# Improving a Minibinder for an O-Fucosyltransferase Family Protein, One Substitution at a Time

The target is an O-fucosyltransferase family protein from Closterium sp. NIES-67, and the sequence shown may be one domain of it.

Target sequence: MKKMSSNFVSLHWRFETDAVAYSMCEFGGGEKEKLALEEYRVRHWDRATRKLRELLNPASQRVLGQCPMSAIETGIFMRAMGIRRNAVIYVSTLEEQLFGGNHSLQSLRTMFPSALTKRDVLTKEELGPLAKRASALAAIDYIACTESSVFFPTATGNFPNFVIGHR

Starting minibinder, the first parent sequence: NLDALWNKALSYYSSEGSPELREFVLEMKELFQEHAPKLSYEEQVEAFYVAIFLIKFIEQQGGNPELREEVKENYEEVIEEL

The predicted pose of the binder on its target:
């Protein structure tokens, strides 16, 4: 944590499987994608959640901006907001739960080569005791985000008023 | 069909938004139509959905004219770099 630069951008990227499944959105992965997300919903959703979310239309969700942004979409969005390609980006995400896994993270890195996660900024010795504790990993992300000069939330709905682009 | 999606977005934001927001939506559509066709279809879809998020962001910022111009310039630049 102490080794991040004082001028970094934090990104709260909501593209974990639970968030993607909850959105009811489609991302172009065809039947394989649909089956994977449906399997998740069957395993984790109660009846009330299922009933409410099944009413949503995926195409309308995308046009209304109610879907999580993919890696490339997030990259384009941050560039349009003024974040330069060479910016140091701290990515606040549960890497093991990313929909698309490491491929999604690597796609973001094509847009921002200096995109870092907690696993990039902590040594193996610092991570070892923490890796099995989701609450500890979430706390590390929270501390990094509060120390950043710019914060990008990607959850649908409200954007914070303090987003500042870097020149 | 991306034209149909743009028409749906225009309809929604024209009926619910301010005149300034409606103008921004049209400006973003024009930038998209000028620059996106040279991209692959997948890239065009990505560029479209980012434009939707930018429109939502500008709506939440009250249609700030300086921010609108900065966003348009940067969007054009990044789309050209793809």
């Amino acid at each position: 944590m102490k080794k991040m630069s004082s001028n970094f951008v934090s990104l709260h990227w909501r593209f974990e499987t639970d968030a993607v499944a909850y959105s009811m959105c489609e991302f172009g992965g065809g039947e394989k994608e649909k089956l994977a997300l449906e399997e998740y919903r069957v395993r984790h959703w109660d009846r009330a959640t299922r009933k409410l979310r099944e009413l949503l239309n995926p195409a309308s969700q995308r046009v209304l901006g109610q879907c999580p942004m993919s890696a490339i979409e997030t990259g384009i969005f941050m560039r349009a907001m003024g974040i330069r390609r060479n910016a140091v980006i701290y990515v606040s995400t549960l890497e093991e739960q990313l929909f698309g896994g490491n491929h999604s993270l690597q796609s973001l890195r094509t847009m921002f080569p200096s995109a870092l996660t907690k696993r990039d900024v902590l040594t193996k010795e610092e991570l070892g005791p923490l890796a099995k504790r989701a609450s500890a990993l979430a706390a590390i992300d929270y501390i990094a985000c509060t120390e950043s000069s710019v914060f990008f939330p990607t959850a649908t709905g409200n954007f914070p008023n303090f987003v500042i682009g870097h020149r | 069909n991306l034209d149909a999606l743009w028409n749906k977005a225009l309809s929604y934001y024209s009926s619910e938004g301010s005149p300034e927001l409606r103008e921004f939506v049209l400006e973003m559509k024009e930038l998209f139509q000028e620059h996106a066709p040279k991209l692959s279809y997948e890239e065009q879809v990505e560029a479209f959905y980012v434009a939707i998020f930018l429109i939502k962001f500008i709506e939440q910022q009250g249609g700030n004219p300086e921010l609108r111009e900065e966003v348009k310039e940067n969007y054009e630049e990044v789309i050209e770099e793809l």

Every structure described here, and every verdict on binding, was computed by a model rather than measured in a laboratory.

## 1. V50N and F57I

Both substitutions fell on helix 3 of the binder. In the parent sequence, V50 sat against E73, I76 and F77 of the target, while F57 lay against the target's M81 and F159. The design replaced the first with a polar asparagine and the second with a smaller, non-aromatic isoleucine.

Predicted affinity for the target after V50N and F57I: greatly reduced. The parent sequence was kept. Neither new side chain could be placed reliably against the target. A likely reason is that asparagine suits a greasy contact poorly and isoleucine fills less space than phenylalanine, but the two effects cannot be separated here.

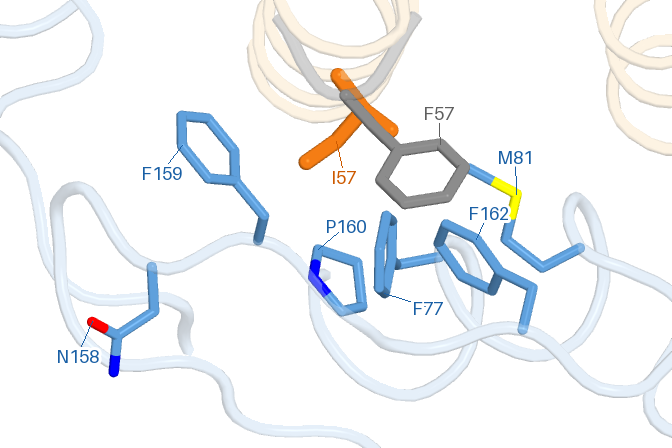
Close-up of F57I, with the old side chain in gray, the new one in orange and target residues including F77, M81 and F159 in blue. Here and below, any dashes link polar atoms that lie close in one sampled model; the text goes by what most predictions agree on, which may be fewer bonds.

## 2. F53K and E70S

F53, on helix 3 of the binder, rested against G65, M69, F77 and F159 of the target. E70, on helix 4, made only marginal contact with the target's A80. This design put a charged lysine at 53 and a small serine at 70.

Now, when it comes to F53K with E70S, predicted binding to the target stayed about where it was, so the parent sequence did not change. K53 still lay along G65, M69 and F77, and its side chain was modelled hydrogen bonding to the backbone of G65 and C67. S70 remained marginal. The new hydrogen bonds may have offset the lost aromatic contact with F159, though binder residues K56 and Q60 also lost backbone hydrogen bonds.

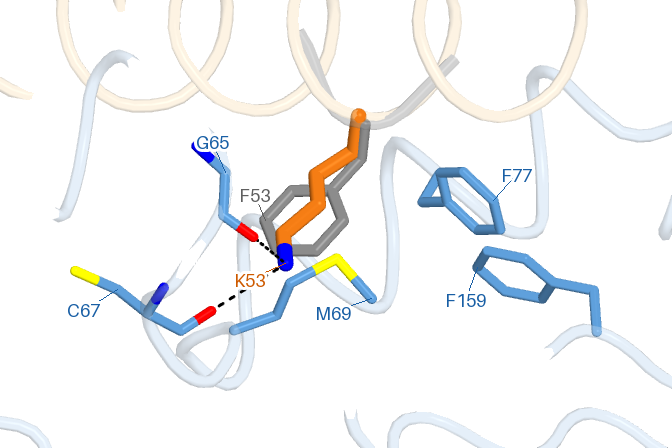
Close-up of F53K, with target residues G65, C67, M69, F77 and F159.

## 3. Y49K

Y49, on helix 3 of the binder, lay across R62 and E73 of the target. Lysine exchanged its aromatic ring for a flexible, positively charged chain.

The likely effect of Y49K was that binding became far weaker, and the parent sequence stayed in place. This is a useful caution, because K49 looked well occupied: it kept its contacts with R62 and E73, formed a salt bridge with that same E73, and hydrogen bonded to the backbone of P68. Elsewhere, the binder's F57 and Q60 lost their contacts with the target's F159. The lost ring, and a positive charge brought near the target's R62, may have cost more than the new polar contacts returned.

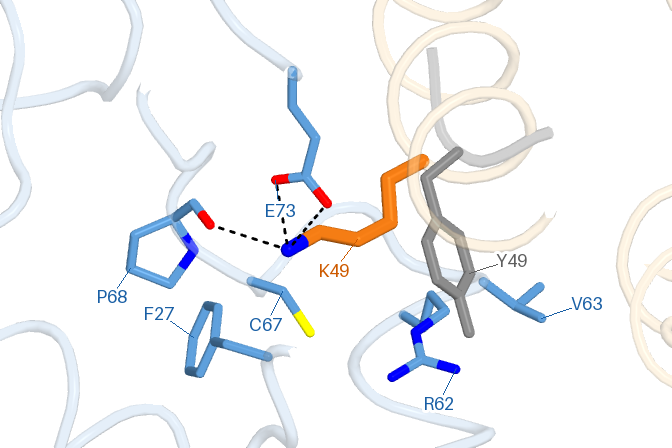
Close-up of Y49K, with target residues including R62, P68 and E73.

## 4. V50I

This design returned to V50, the helix 3 residue set against E73, I76 and F77 of the target. Isoleucine is also hydrophobic, and only one methylene group larger than valine.

The V50I variant was predicted to bind the target far less avidly than the running best, so V50 was retained. The model could not settle I50 into a dependable position. Since hydrophobic character was preserved, the likelier problem is size: this spot may have little room for anything bulkier than valine.

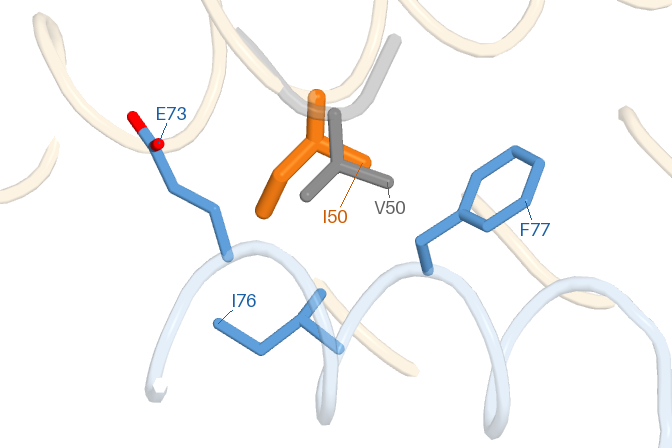
Close-up of V50I, with target residues E73, I76 and F77.

## 5. L54E

L54, on helix 3 of the binder, was nestled among F77, A80 and M81 of the target. The substitution placed a negatively charged glutamate there.

Predicted affinity for the target after L54E: greatly reduced. The parent sequence was unchanged. E54 had no reliable placement in the model. The probable reason is simple: a charged side chain gains little from nonpolar neighbors and pays a price for giving up water.

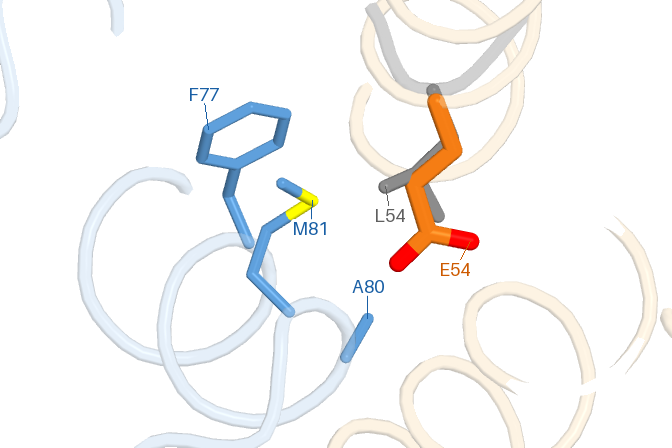
Close-up of L54E laid onto the parent's pose, with target residues F77, A80 and M81.

## 6. E70F

E70, on helix 4 of the binder, only grazed the target's A80. Here phenylalanine replaced it, exchanging a negative charge for a large aromatic ring.

Now, when it comes to E70F, binding to the target was predicted to get better, and the substitution was carried forward into a new parent sequence. F70 reached the target's G82, which E70 had not. The gain probably came from added nonpolar contact at a position that had contributed little.

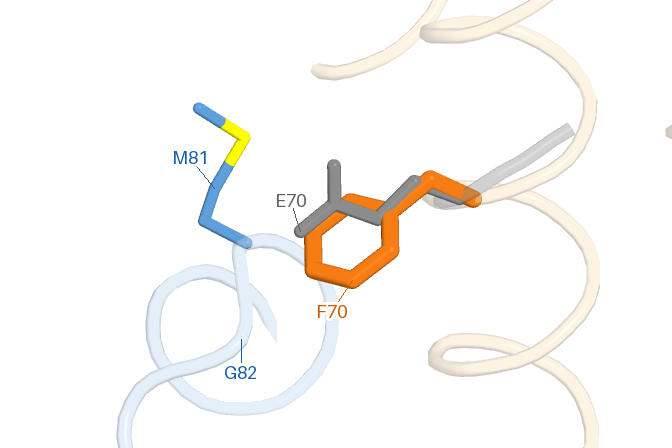
Close-up of E70F, with target residues M81 and G82.

## 7. V50H and K56S

With F70 now in the parent sequence, this design changed two helix 3 residues of the binder. V50 still faced E73, I76 and F77 of the target, and the side chain of K56 hydrogen bonded to the backbone of L64 and G65. Histidine is larger and more polar than valine; serine is much shorter than lysine.

The likely effect of V50H with K56S was that binding became far weaker, and neither substitution was kept. Neither new residue found a trustworthy position. Serine may be too short to replace lysine's reach, and histidine is a poor match for a small nonpolar site, but the pair does not show which mattered more.

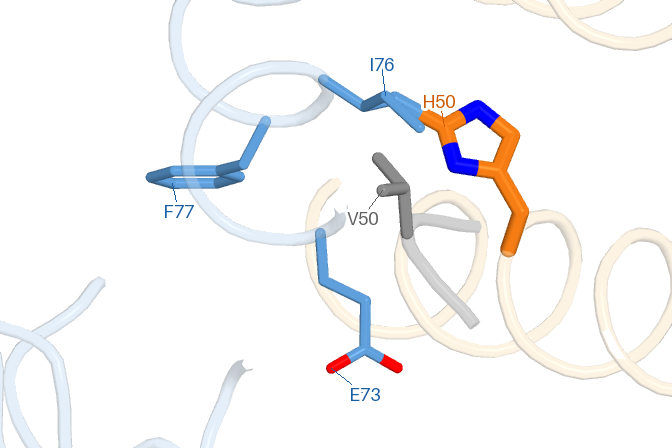
Close-up of V50H, with target residues E73, I76 and F77.

## 8. I52W

I52, on helix 3 of the binder, touched V63 of the target. Tryptophan offered a much larger aromatic side chain that can also form a hydrogen bond.

The I52W variant was predicted to bind the target less avidly than the running best, and I52 stayed. W52 held on to V63 and gained a hydrogen bond to its backbone. In exchange, three helix 1 residues of the binder lost contacts: K8 with V63, Y12 with L64, and Y13 its hydrogen bond to the backbone of V63. The bulk of tryptophan may have disturbed these neighbors.

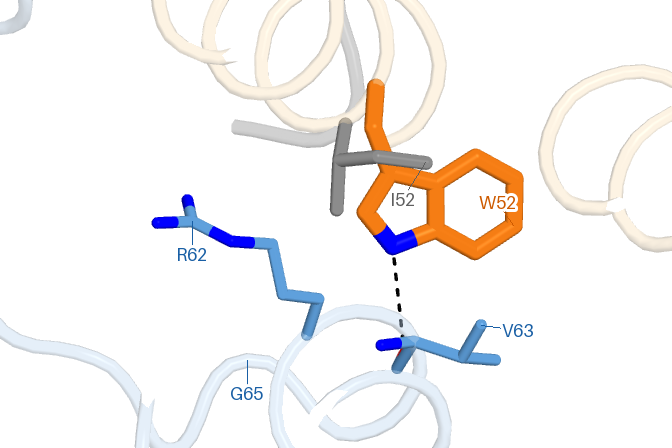
Close-up of I52W, with target residues R62, V63 and G65.

## 9. K56F

K56, on helix 3 of the binder, hydrogen bonded through its side chain to the backbone of the target's L64 and G65. Phenylalanine put an aromatic ring in its place.

Predicted affinity for the target after K56F: greatly reduced. K56 remained in the parent sequence. F56 lay against the target's T156, but a phenylalanine side chain cannot form the hydrogen bonds lysine had made, which is the likely cost. The binder's Y13 also lost its hydrogen bond to the backbone of V63.

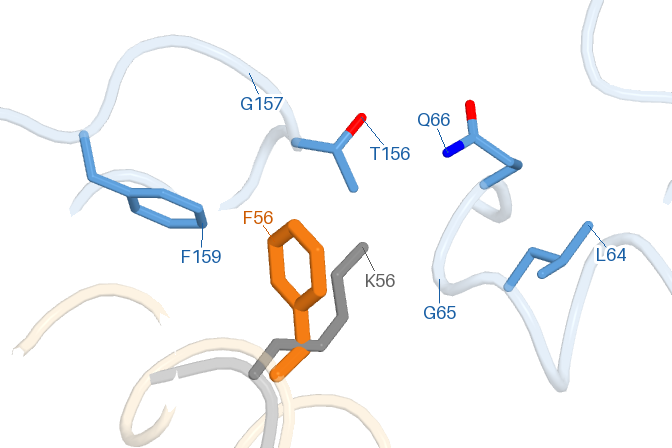
Close-up of K56F, with target residues including L64, G65 and T156.

## 10. E43R and E46Q

Both residues sat on helix 3 of the binder. E43 had no lasting contact with the target, whereas E46 lay against the target's I72 and E73. Arginine reversed the charge at 43, and glutamine removed it at 46 while keeping a similar size and shape.

Now, when it comes to E43R with E46Q, binding to the target was predicted to get better, and both substitutions were carried forward. Q46 kept the contacts with I72 and E73, and R43 came just within reach of I72. Less negative charge facing the target's acidic E73 is a plausible reason. The two were never tested apart, so the credit is shared.

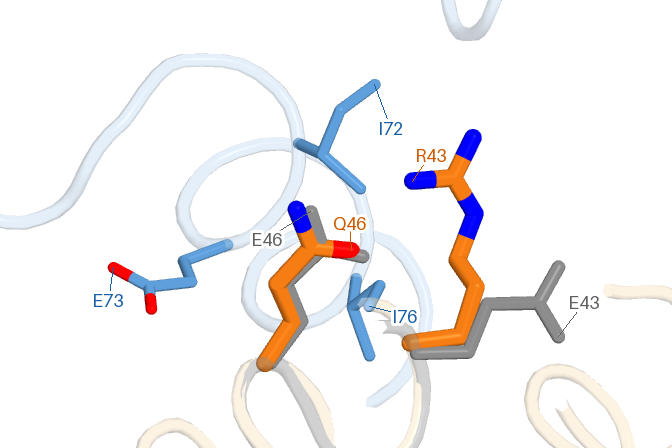
Close-up of E43R and E46Q, with target residues I72, E73 and I76.

## 11. I52L and F70V

The parent sequence now carried R43, Q46 and F70. Its I52, on helix 3, lightly touched R62, V63 and G65 of the target, and F70, on helix 4, lay against M81, G82 and I164. Leucine kept a similar size at 52, while valine was a much smaller replacement at 70.

The likely effect of I52L with F70V was that binding became weaker, and neither was adopted. L52 met R62 and V63 more fully, but V70 withdrew to a marginal contact with A80. The smaller side chain at 70 is a reasonable suspect, though the binder's Y49 also lost contacts with the target's G65 and C67.

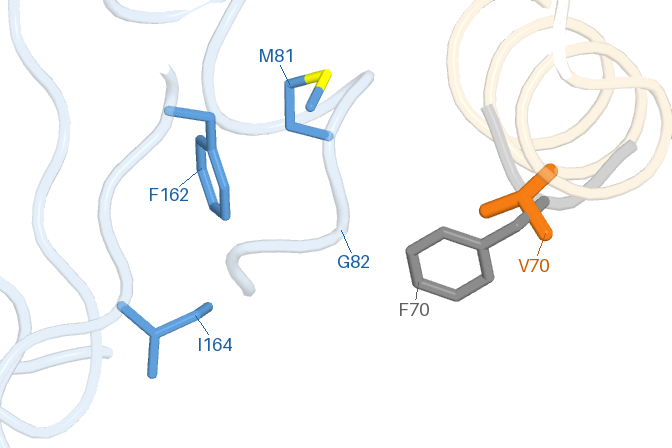
Close-up of F70V, with target residues M81, G82, F162 and I164.

## 12. A9L and Q46I

A9, on helix 1 of the binder, made slight contact with the target's V63. Q46, on helix 3, lay against I72 and E73. Both replacements were larger or greasier: leucine at 9 and isoleucine at 46.

The variant with A9L and Q46I was predicted to bind the target far less avidly than the running best, so the parent sequence stood. L9 reached the target's F162, and I46 kept its contacts with I72 and E73, yet the whole binder shifted on the surface. Added bulk at position 9 may have contributed, but the pairing leaves the cause open.

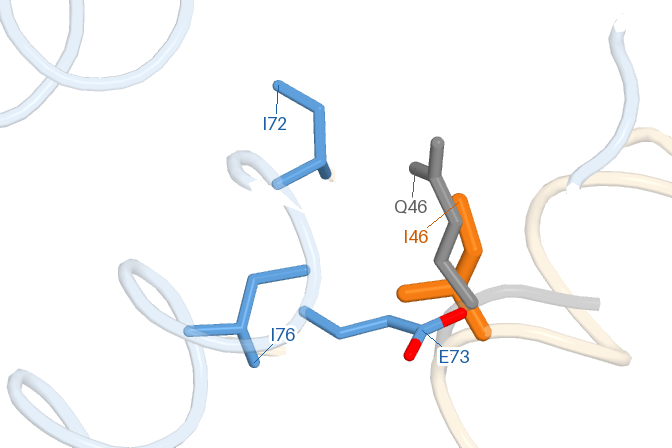
Close-up of Q46I, with target residues I72, E73 and I76.

## 13. Q46I and F53L

Q46 appeared again, still against I72 and E73 of the target, this time alongside F53, which lay on G65, M69 and F77. Leucine at 53 stayed hydrophobic but lost the aromatic ring.

Predicted affinity for the target after Q46I and F53L: greatly reduced. Neither was carried forward. I46 again touched I72 and E73, L53 met M69, F77 and F159, and the binder again shifted position. Isoleucine cannot offer the target's charged E73 the polar group that glutamine can, which may be part of the cost, but the contacts alone do not explain so large a drop.

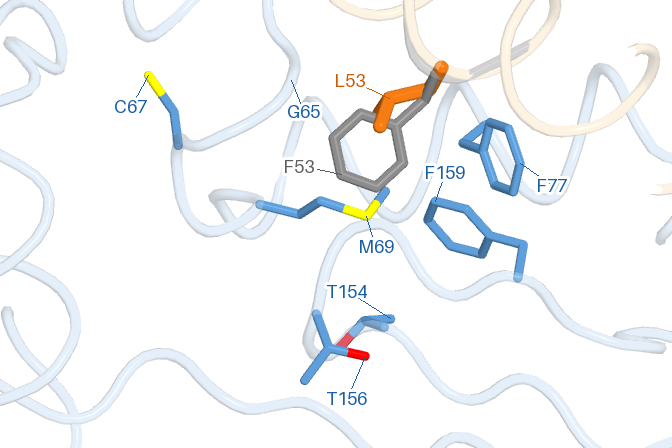
Close-up of F53L, with target residues including G65, M69, F77 and F159.

## 14. Y13L

Y13, on helix 1 of the binder, used its side chain to hydrogen bond to the backbone of the target's V63. Leucine is hydrophobic and has no hydroxyl group.

Now, when it comes to Y13L, binding to the target was predicted to get worse, and Y13 was kept. L13 made no lasting contact with the target. The lost hydrogen bond is the likeliest reason, since a leucine side chain cannot form one.

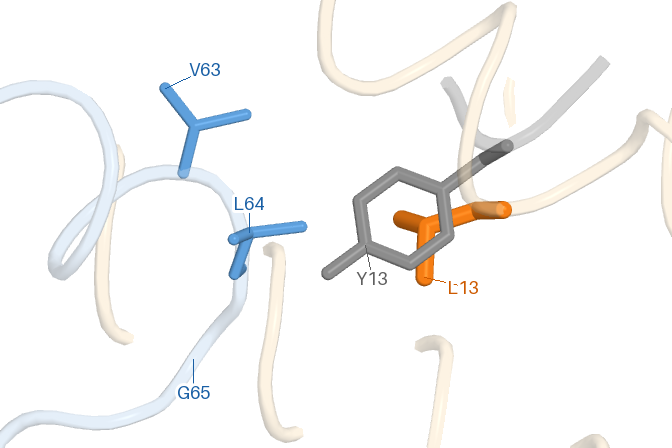
Close-up of Y13L, with target residues V63, L64 and G65.

## 15. Y75F

Y75, on helix 4 of the binder, brushed against A80 of the target. Phenylalanine kept the ring and removed only the hydroxyl group.

The likely effect of Y75F was that binding became neither clearly stronger nor weaker, so the parent sequence was left as it was. F75 sat somewhat more firmly on A80. The hydroxyl had made no contact of note with the target, which fits the small effect.

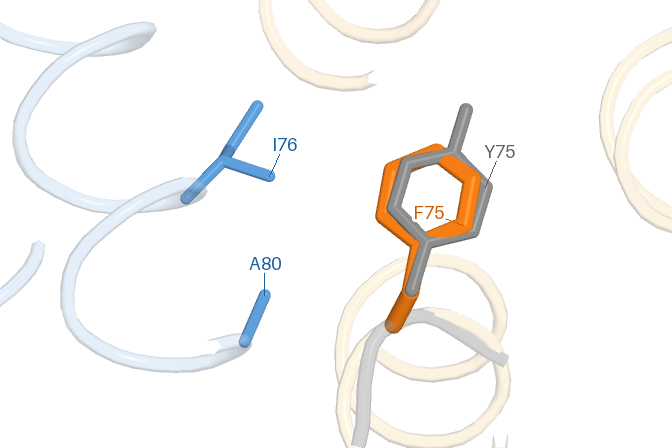
Close-up of Y75F, with target residues I76 and A80.

## 16. V78K and E81D

Both residues belonged to helix 4 of the binder. V78 lay against I76 and R79 of the target, and E81 formed a salt bridge with the same R79. Lysine brought a positive charge to 78, and aspartate kept the negative charge at 81 on a shorter side chain.

The variant with V78K and E81D was predicted to bind the target far less avidly than the running best, and neither substitution was kept. K78 placed its charge close to the like-charged R79, and D81 lost the salt bridge. Both changes plausibly hurt, but their shares cannot be divided.

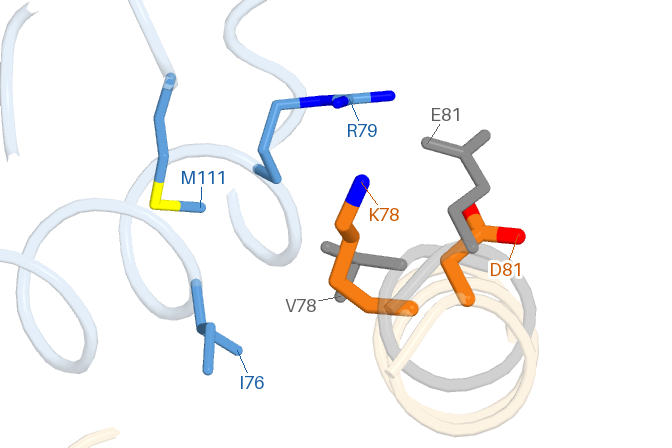
Close-up of V78K and E81D, with target residues I76, R79 and M111.

## The final design

The best design was therefore the parent sequence established with E43R and E46Q, which also carried E70F. It was predicted to bind far better than the starting minibinder.

Final minibinder sequence: NLDALWNKALSYYSSEGSPELREFVLEMKELFQEHAPKLSYERQVQAFYVAIFLIKFIEQQGGNPELREFVKENYEEVIEEL

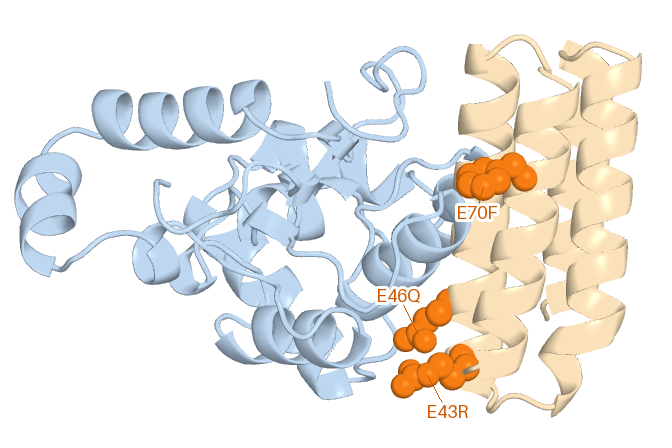
The whole final complex, with the target in pale blue, the binder in pale orange and the side chains that differ from the start as orange spheres.

## What this target wants from a binder

The predictions favor a binder whose helix 3 carries most of the interface. At its center, position 50 favors valine: the slightly larger isoleucine failed alone, and asparagine and histidine failed in company. Position 54 wants a hydrophobic side chain such as leucine against the target's F77 and A80, not an acid. Position 49 favors tyrosine over lysine, even though lysine made polar contacts of its own.

Position 56 favors lysine, whose long side chain can hydrogen bond to the target's backbone near L64. At 46, glutamine looks suitable beside the target's I72 and E73, while isoleucine was part of two poor designs. Position 53 is less clear: lysine was tolerated in one pair, and leucine appeared in a losing one. Position 52 is best left as isoleucine, since tryptophan weakened predicted binding.

The flanking helices add to this core. On helix 1, the predictions favor tyrosine at 13 for its hydrogen bond to the backbone of V63. On helix 4, a large aromatic residue at 70 suits the patch around the target's M81 and G82, while the pairing of V78 and E81 with the target's R79 seems worth preserving.

What to avoid follows from the same pattern: charge buried among the target's nonpolar residues, extra bulk where the fit is close, and positive charge near R79. A new contact is not by itself a gain, as Y49K and I52W both showed.